# Recognizing a mixed helix and strand surface on a DUF6894 protein

A surface that interleaves hydrophobic and polar side chains poses a double problem: a binder must cover the former without leaving the latter stripped of water and unpaired. The target, a DUF6894 domain-containing protein from Methylobacterium, presents such a site across a helix and its neighboring strands and loops. The binder is an antibody Fv.

Target sequence: MSRYFFDVDDDGVVQDDQGVELINLHLARNYAVRVAQDCASRHLSEGRNRSVAVSVRDPAGRRILKISLTCVIEDGASAHPLPR

Starting design: VH: QVQLVQSGAEVKKPGASVKVSCRASGYTFTNYLISWVRQAPGQGLEWMGWIDPFDGYTDYSQKLQGRVTMTTDTSTNTVYMELRTLQSDDTAVYYCARHGFYYIVGSKEGEEMVWGQGTTVTVSS VL: DVVMTQSPLSLPVTLGQPASISCRSSQSFDDDPSQNGFNWFQQGPGQSPRRLIYKLSNRDSGVPDRFSGSGSGTDFTLKISRVEAEDVGVYYCMQSANEQHTFGGGTKVEIK

Predicted complex (target, then binder):
């Protein structure tokens, strides 16, 4: 069991001051992906390019991983580089 | 109305395997751990392990490691627990239970733990 | 391997009177396992188990306020302030502070 902190960057950063007790880092990673998916699904109908990031911090405040979900709407006339 | 419905009672001979199903409804299946707990006749509760339906990650009790396998089918919201090389002391009621851990984005209802009805497995020669 | 030792094994109680069940762990939970890793369960005759208390002292949904959990270090207690007839059953403590979750042996509560 460790306490992990999940900062969400979804049109602004919300820092997690409470944290969540999880069995291990594997479950913390799965938790972070679920958080990112939930945030993304709430905003999918907005019809614009969207990025959600969840940063996982340990009790010492160190970011130990980051999950990013990015939706890119690509116009057939566009030559912009797109993230992969 | 979170619900876990388990498969029916089973009678097995020593050395056989059993696979118990636990079908979940009323919530987002991949957001919560499912644990398995068994109870031999007249005995206390024994934790067997858990599975995260998100990616199938498991952890098993050290006592049962090597004999137990937990899997999921996300298309049917079902968890399976298979116990191999059965012996008579594996006779028990087997329960699945959903943990109350989940992320809250916006308001969500509490951390209620929910149990299946139990599945009796009898191992007799 | 965290061993959870309950006492008493059998607890005859009088309706309307208080009751107390003890649980001792073989390992201290001083790094905040008492907030996140200590639980109490109830199992009525012929029923599935039911969680009563999680994170040391939080009642699960629908659990009457006559149930309370407390403790620290290695010593934990479930109290019933006024025993009701429906409280008959077996009570289990359980630690989930590490990856190998363990139950206590149970305390059977029955009406005198």
């Amino acid at each position: 069991m460790s306490r992990y902190f999940f900062d969400v960057d979804d049109d602004g950063v919300v820092q997690d001051d409470q944290g969540v007790e999880l069995i291990n880092l594997h479950l913390a990673r799965n938790y972070a992906v679920r958080v990112a998916q939930d945030c993304a699904s709430r905003h999918l109908s907005e019809g614009r390019n969207r990025s959600v990031a969840v940063s996982v911090r340990d009790p010492a405040g160190r970011r130990i991983l980051k999950i990013s979900l990015t939706c890119v709407i690509e116009d057939g006339a566009s030559a912009h580089p797109l993230p992969r | 109305q979170v619900q876990l419905v388990q498969s029916g009672a089973e009678v097995k001979k020593p050395g056989a395997s059993v696979k118990v199903s636990c079908r979940a409804s009323g919530y987002t299946f991949t957001n919560y751990l499912i644990s398995w707990v068994r109870q031999a006749p007249g005995q206390g509760l024994e934790w067997m392990g858990w599975i995260d339906p998100f990616d199938g990650y498991t952890d098993y009790s050290q006592k049962l490691q090597g004999r137990v396998t937990m899997t999921t089918d996300t298309s049917t919201n079902t968890v399976y627990m298979e116990l191999r090389t059965l012996q008579s002391d594996d006779t028990a009621v087997y329960y699945c239970a959903r943990h109350g851990f989940y992320y809250i984005v916006g308001s969500k209802e509490g951390e209620e733990m929910v149990w299946g009805q139990g599945t009796t497995v009898t191992v007799s020669s | 391997d965290v061993v959870m030792t309950q006492s008493p094994l059998s607890l005859p109680v009088t309706l309307g009177q208080p009751a107390s069940i003890s649980c001792r762990s073989s390992q201290s939970f001083d790094d905040d396992p008492s907030q996140n890793g200590f639980n109490w369960f109830q199992q009525g005759p012929g029923q599935s188990p039911r969680r009563l208390i999680y994170k040391l002292s939080n009642r699960d949904s629908g659990v009457p306020d006559r149930f309370s959990g407390s403790g620290s270090g290695t010593d934990f207690t479930l109290k019933i302030s006024r025993v009701e007839a429906e409280d008959v059953g077996v009570y289990y403590c359980m630690q989930s502070a590490n990856e190998q979750h363990t139950f206590g042996g149970g305390t059977k509560v029955e009406i005198k």

No experiment supports the structures or binding outcomes described here; all are predictions. Numbering is sequential along each chain. Antibody residues are marked heavy-chain or light-chain, and all others belong to the target. Each variant is built on and compared with the incumbent, the best design so far.

## 1. Heavy-chain positions 52 and 102

Changing heavy-chain D to E at position 52 and Y to S at position 102 is predicted to be deleterious. In CDR-H2, the aspartate lies against target L27, hydrogen-bonds to N30 and forms a salt bridge with R34; the CDR-H3 tyrosine only grazes Y31. The variant has no reliable pose, and neither mutation can be blamed individually.

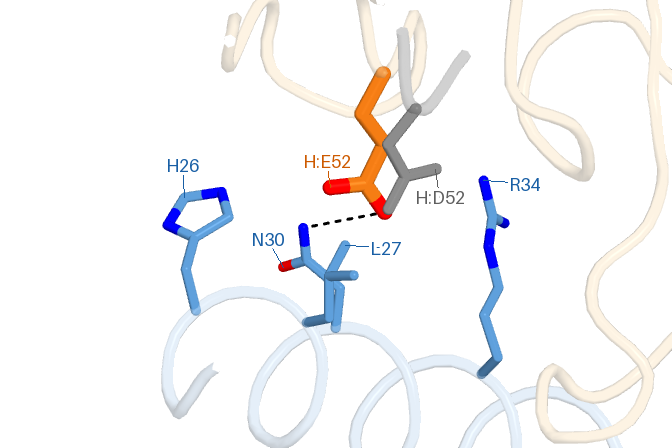
Heavy-chain D to E at position 52 beside H26, L27, N30 and R34, with the old side chain gray, the new one orange and target residues blue. Throughout, dashed lines are the polar contacts of just the one model drawn; only those that persist from model to model count as bonds in the text.

## 2. Light-chain position 101

With light-chain H to F at position 101, computed binding goes up. This CDR-L3 residue goes from brushing target I23 to packing against it, and a nonpolar ring plausibly suits isoleucine better. The pose also shifts, bringing light-chain P33 onto S2 and taking heavy-chain Y103 off Y31. The variant becomes the incumbent.

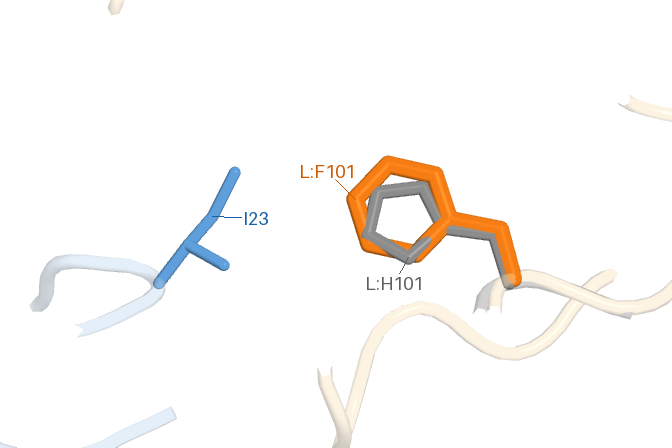
Light-chain H to F at position 101 beside target I23, with the old binder laid onto the new pose.

## 3. Light-chain position 98

Light-chain N to Q at position 98 is predicted to be neutral and is not retained. The asparagine hardly reaches target M1, and glutamine finds no lasting partner. A salt bridge between light-chain K55 and E21 disappears without evident cost.

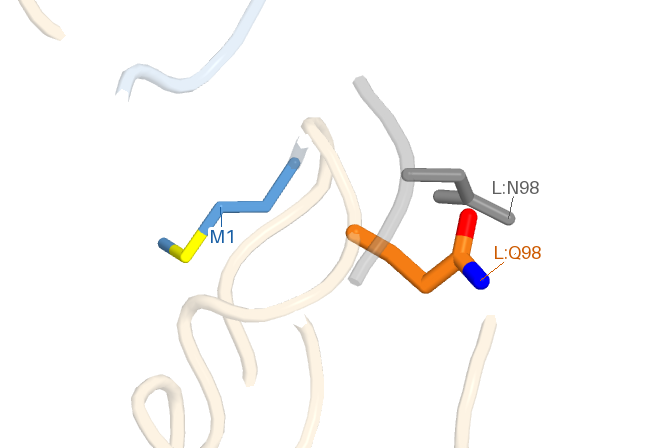
Light-chain N to Q at position 98 near target M1.

## 4. Heavy-chain position 30

Mutating heavy-chain T to D at position 30, in CDR-H1, leaves computed binding about level, so threonine stays. A marginal contact with target R34 becomes a hydrogen bond, but through the backbone, which may explain why the added charge earns nothing.

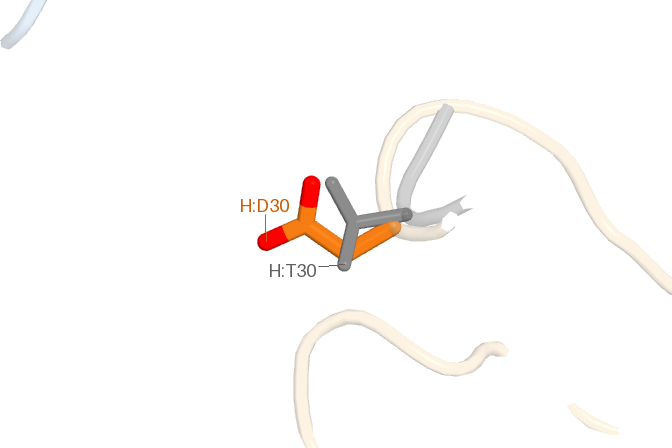
Heavy-chain T to D at position 30, with no target residue close enough to draw.

## 5. Heavy-chain position 54

The modelled interaction gets weaker with heavy-chain F to Y at position 54. Phenylalanine rests on target N30, V33 and R34. Tyrosine hydrogen-bonds to Q37 but gives up V33, while light-chain P33 leaves S2. The polar bond apparently does not repay the lost packing.

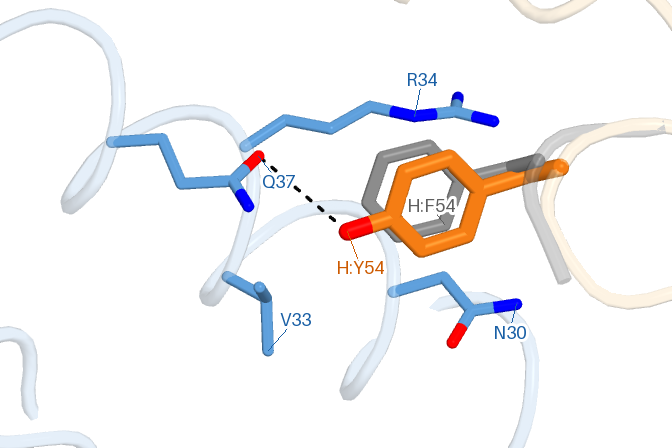
Heavy-chain F to Y at position 54 among target N30, V33, R34 and Q37.

## 6. Heavy-chain position 55

Heavy-chain D to F at position 55 is computed to be strongly unfavorable. The aspartate hydrogen-bonds to target H26 and N30, which a bulky hydrocarbon ring cannot do. That loss may be why no dependable pose emerges.

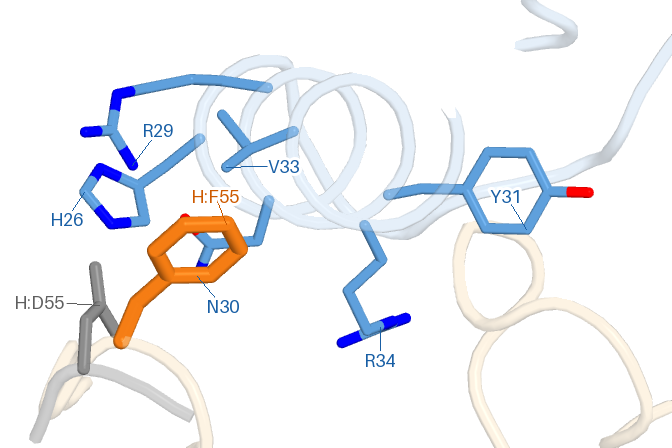
Heavy-chain D to F at position 55, laid onto the earlier pose, near target H26, R29 and N30.

## 7. Heavy-chain positions 52 and 105

When heavy-chain D to P at position 52 accompanies V to I at position 105, computed binding goes down. Proline keeps target L27 but loses the bond to N30. In CDR-H3, the valine's packing and backbone hydrogen bond with Y31 give way to isoleucine packing on V35. Either mutation could be responsible.

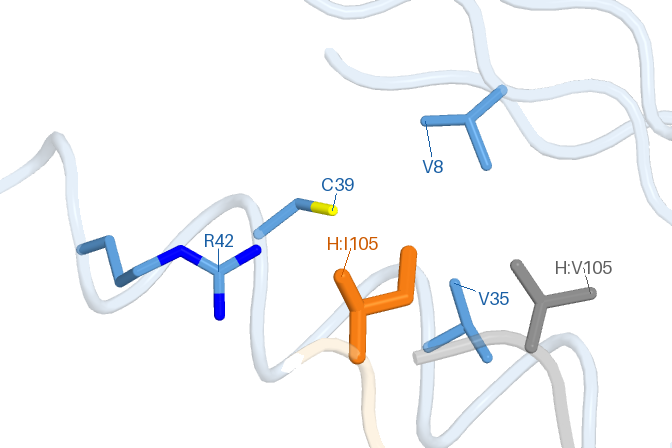
Heavy-chain V to I at position 105 near target V8, V35, C39 and R42, with the old binder laid onto the new pose.

## 8. Light-chain position 37

Light-chain G to A at position 37 makes little predicted difference, and the incumbent stands. This CDR-L1 glycine only skims target M1, and the added methyl group makes no steady contact. Light-chain P33 and N36 lose packing on S2 and E21, respectively, with no apparent penalty.

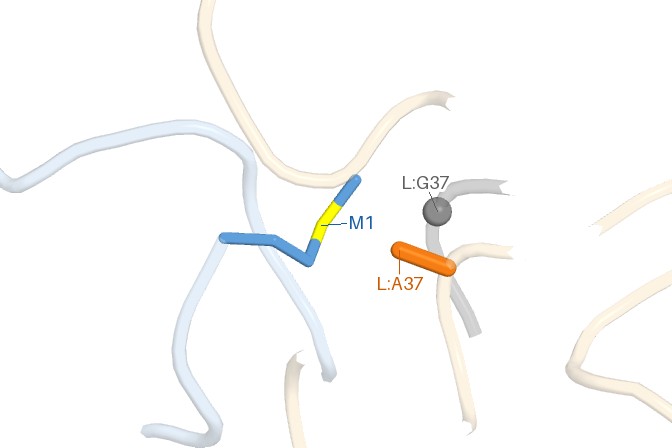
Light-chain G to A at position 37 near target M1.

## 9. Heavy-chain position 52

On its own, heavy-chain D to L at position 52 is computed to be unfavorable. Leucine packs against target L27 and N30 but cannot hydrogen-bond to the latter. Heavy-chain F54 also loses V33, although heavy-chain N31 gains a bond to R34. With the earlier replacements, this suggests a need for a short polar side chain.

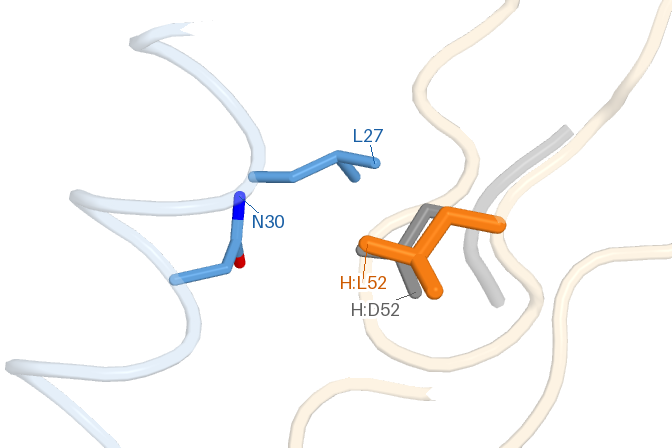
Heavy-chain D to L at position 52 beside target L27 and N30.

## 10. Heavy-chain position 104

Heavy-chain I to K at position 104 is predicted to be beneficial and is carried forward. Isoleucine packs on target Y31, whereas lysine makes only glancing contact with G19, V20 and Y31. The gain may be indirect: nearby in CDR-H3, heavy-chain F101 now settles against L22, L27 and Y31.

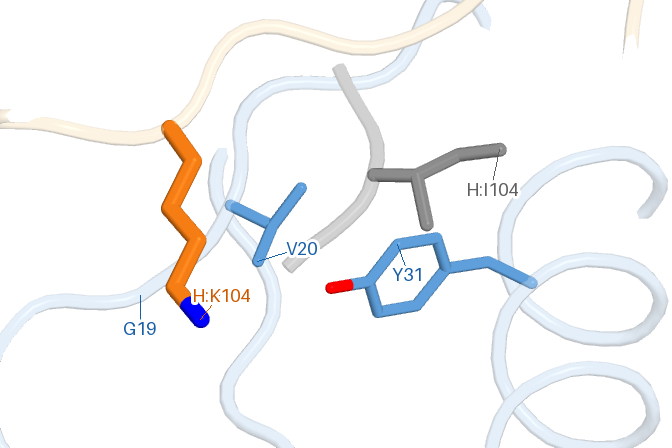
Heavy-chain I to K at position 104 near target G19, V20 and Y31, with the old binder laid onto the new pose.

## 11. Heavy-chain positions 55 and 101

Computed binding goes down sharply with heavy-chain D to K at position 55 and F to M at position 101. In the incumbent, the aspartate bonds to target H26 and N30 and pairs with R29, while the phenylalanine contacts L22, L27, Y31 and R34. The variant cannot be placed reliably. Charge reversal beside R29 and loss of the ring are both plausible causes.

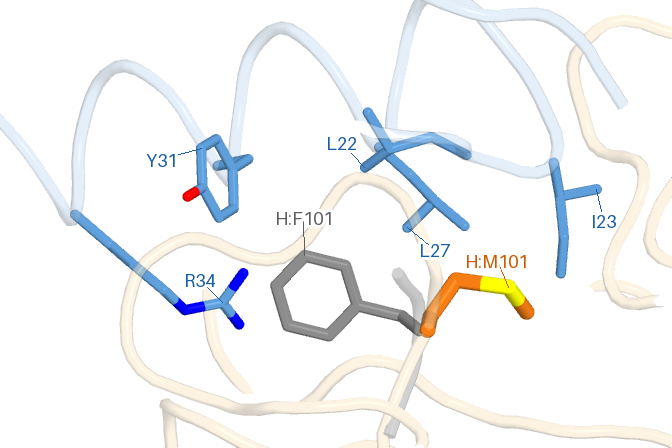
Heavy-chain F to M at position 101, laid onto the earlier pose, near target L22, L27, Y31 and R34.

## 12. Light-chain position 99

For light-chain E to S at position 99, the prediction is neutral, and the incumbent is kept. Glutamate lies against target I23 and hydrogen-bonds to N24; the shorter serine just reaches I23. The bond seems dispensable, or is offset by heavy-chain Y57 gaining contact with L27.

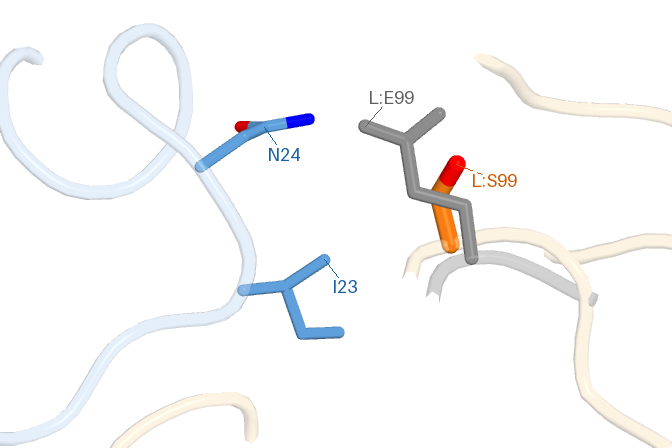
Light-chain E to S at position 99 near target I23 and N24.

## 13. Light-chain position 96

Light-chain S to G at position 96 weakens the modelled interaction. Serine's faint contacts with target M1 and I23 vanish, but more changes elsewhere. Light-chain P33 loses packing on E21, light-chain N36 loses its bond to E21, and light-chain K55 approaches the like-charged R3. Glycine may loosen CDR-L3 and unsettle its neighbors.

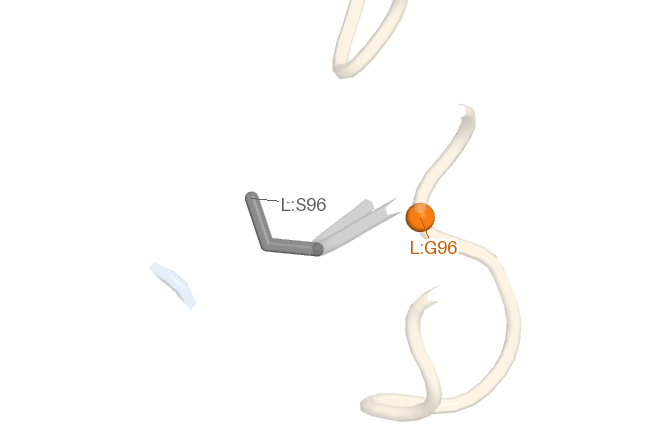
Light-chain S to G at position 96, with no target residue close enough to draw.

## 14. Light-chain position 33

Light-chain P to V at position 33 is computed to be favorable, giving a new incumbent. Proline contacts only target E21, while valine spans M1, S2, R3 and E21. This broader coverage of the N-terminus probably outweighs the packing that light-chain N36 loses on E21.

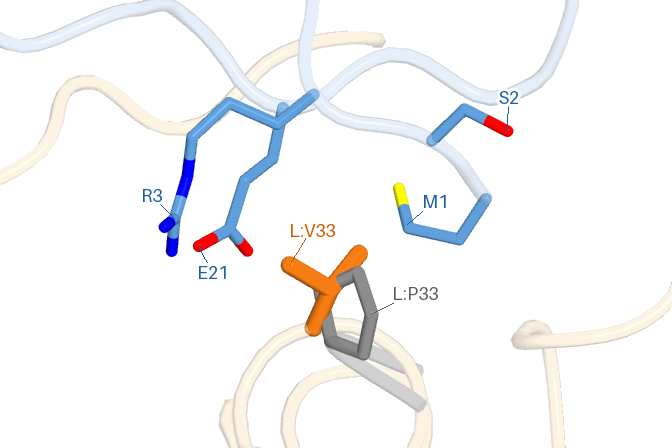
Light-chain P to V at position 33 among target M1, S2, R3 and E21.

## 15. Heavy-chain position 101

With heavy-chain F to W at position 101, computed binding is essentially unchanged, so phenylalanine remains. Tryptophan keeps target L22, L27 and Y31 and adds R34, but heavy-chain D52 loses L27. The patch seems to accommodate a larger ring without rewarding it.

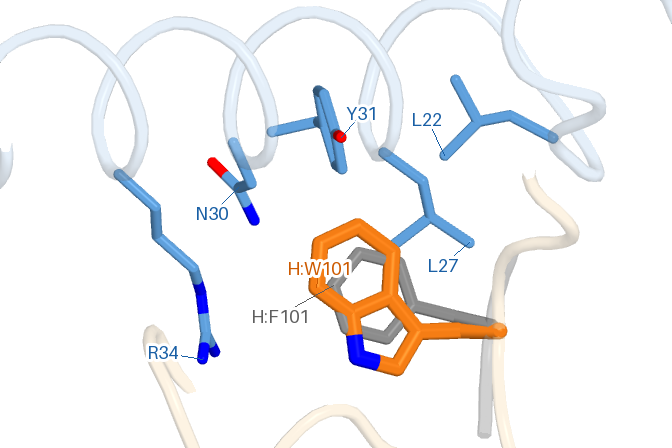
Heavy-chain F to W at position 101 among target L22, L27, Y31 and R34.

## 16. Heavy-chain position 54 and light-chain position 99

Combining heavy-chain F to L at position 54 with light-chain E to S at position 99 makes the modelled interaction stronger, and both are retained. Leucine preserves packing on target N30, V33 and R34. Serine gives up the hydrogen bond to N24, which heavy-chain Y57 now supplies. Serine's earlier neutrality hints at a role for leucine, but that incumbent differed and leucine is untested alone.

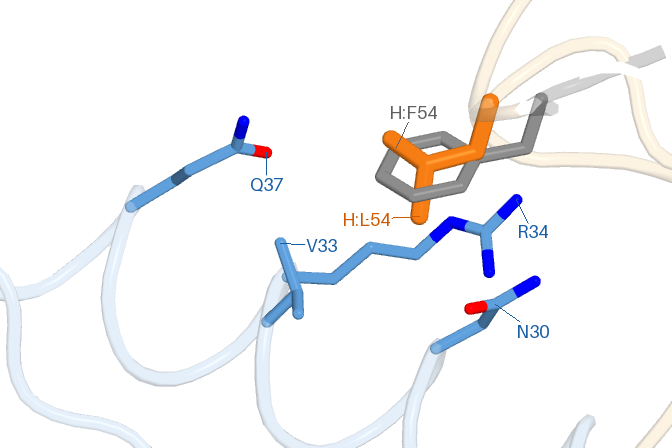
Heavy-chain F to L at position 54 beside target N30, V33, R34 and Q37.

## 17. Heavy-chain position 55

Heavy-chain D to E at position 55 is predicted to be severely deleterious. Glutamate keeps the hydrogen bond to target N30 but loses both the bond to H26 and the salt bridge with R29. With charge conserved, the extra methylene presumably misplaces the carboxylate.

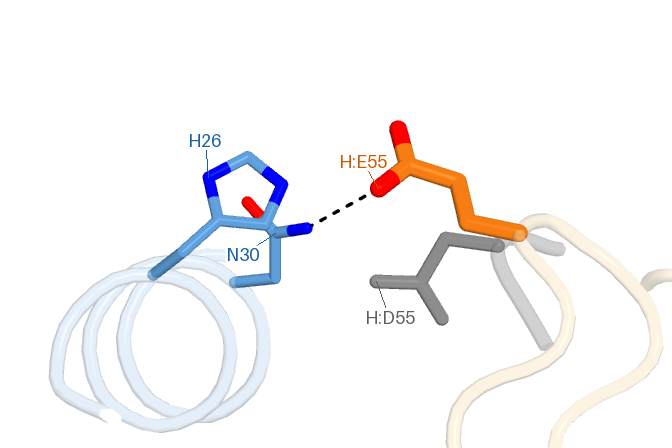
Heavy-chain D to E at position 55 near target H26 and N30, with the old binder laid onto the new pose.

## What the target asks of a binder

Variant 16 is the best overall, with a confidently modelled interface and far better predicted binding than the start. It carries heavy-chain L54 and K104 and light-chain V33, S99 and F101.

Final design: VH: QVQLVQSGAEVKKPGASVKVSCRASGYTFTNYLISWVRQAPGQGLEWMGWIDPLDGYTDYSQKLQGRVTMTTDTSTNTVYMELRTLQSDDTAVYYCARHGFYYKVGSKEGEEMVWGQGTTVTVSS VL: DVVMTQSPLSLPVTLGQPASISCRSSQSFDDDVSQNGFNWFQQGPGQSPRRLIYKLSNRDSGVPDRFSGSGSGTDFTLKISRVEAEDVGVYYCMQSANSQFTFGGGTKVEIK

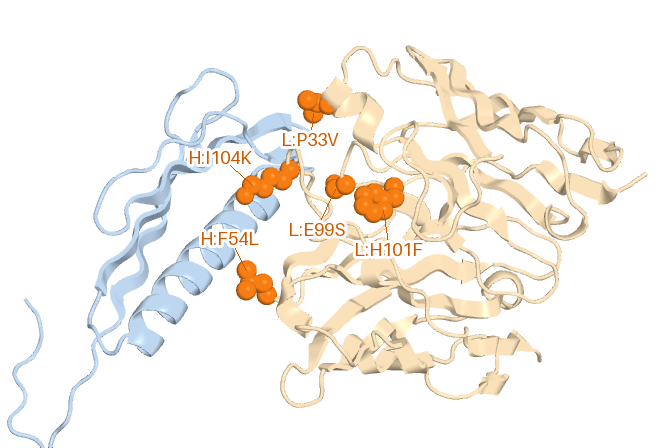
The whole final complex, with the target pale blue, the binder pale orange and side chains that differ from the start as orange spheres.

The predictions favor two short carboxylates against the helix: heavy-chain D52 for target N30 and R34, and heavy-chain D55 for H26, R29 and N30. Every variant replacing either fares worse, most severely at position 55.

Around them, the models favor nonpolar packing: an aromatic ring at heavy-chain 101 over L22, L27 and Y31, leucine or phenylalanine at heavy-chain 54 against V33, phenylalanine at light-chain 101 on I23, and valine at light-chain 33 across the N-terminus. Lysine is preferred to isoleucine at heavy-chain 104, perhaps because it lets the loop seat better.

The predictions argue against lengthening or removing the two carboxylates, placing tyrosine at heavy-chain 54, or putting glycine at light-chain 96. An added peripheral hydrogen bond or a larger ring does not by itself raise computed binding.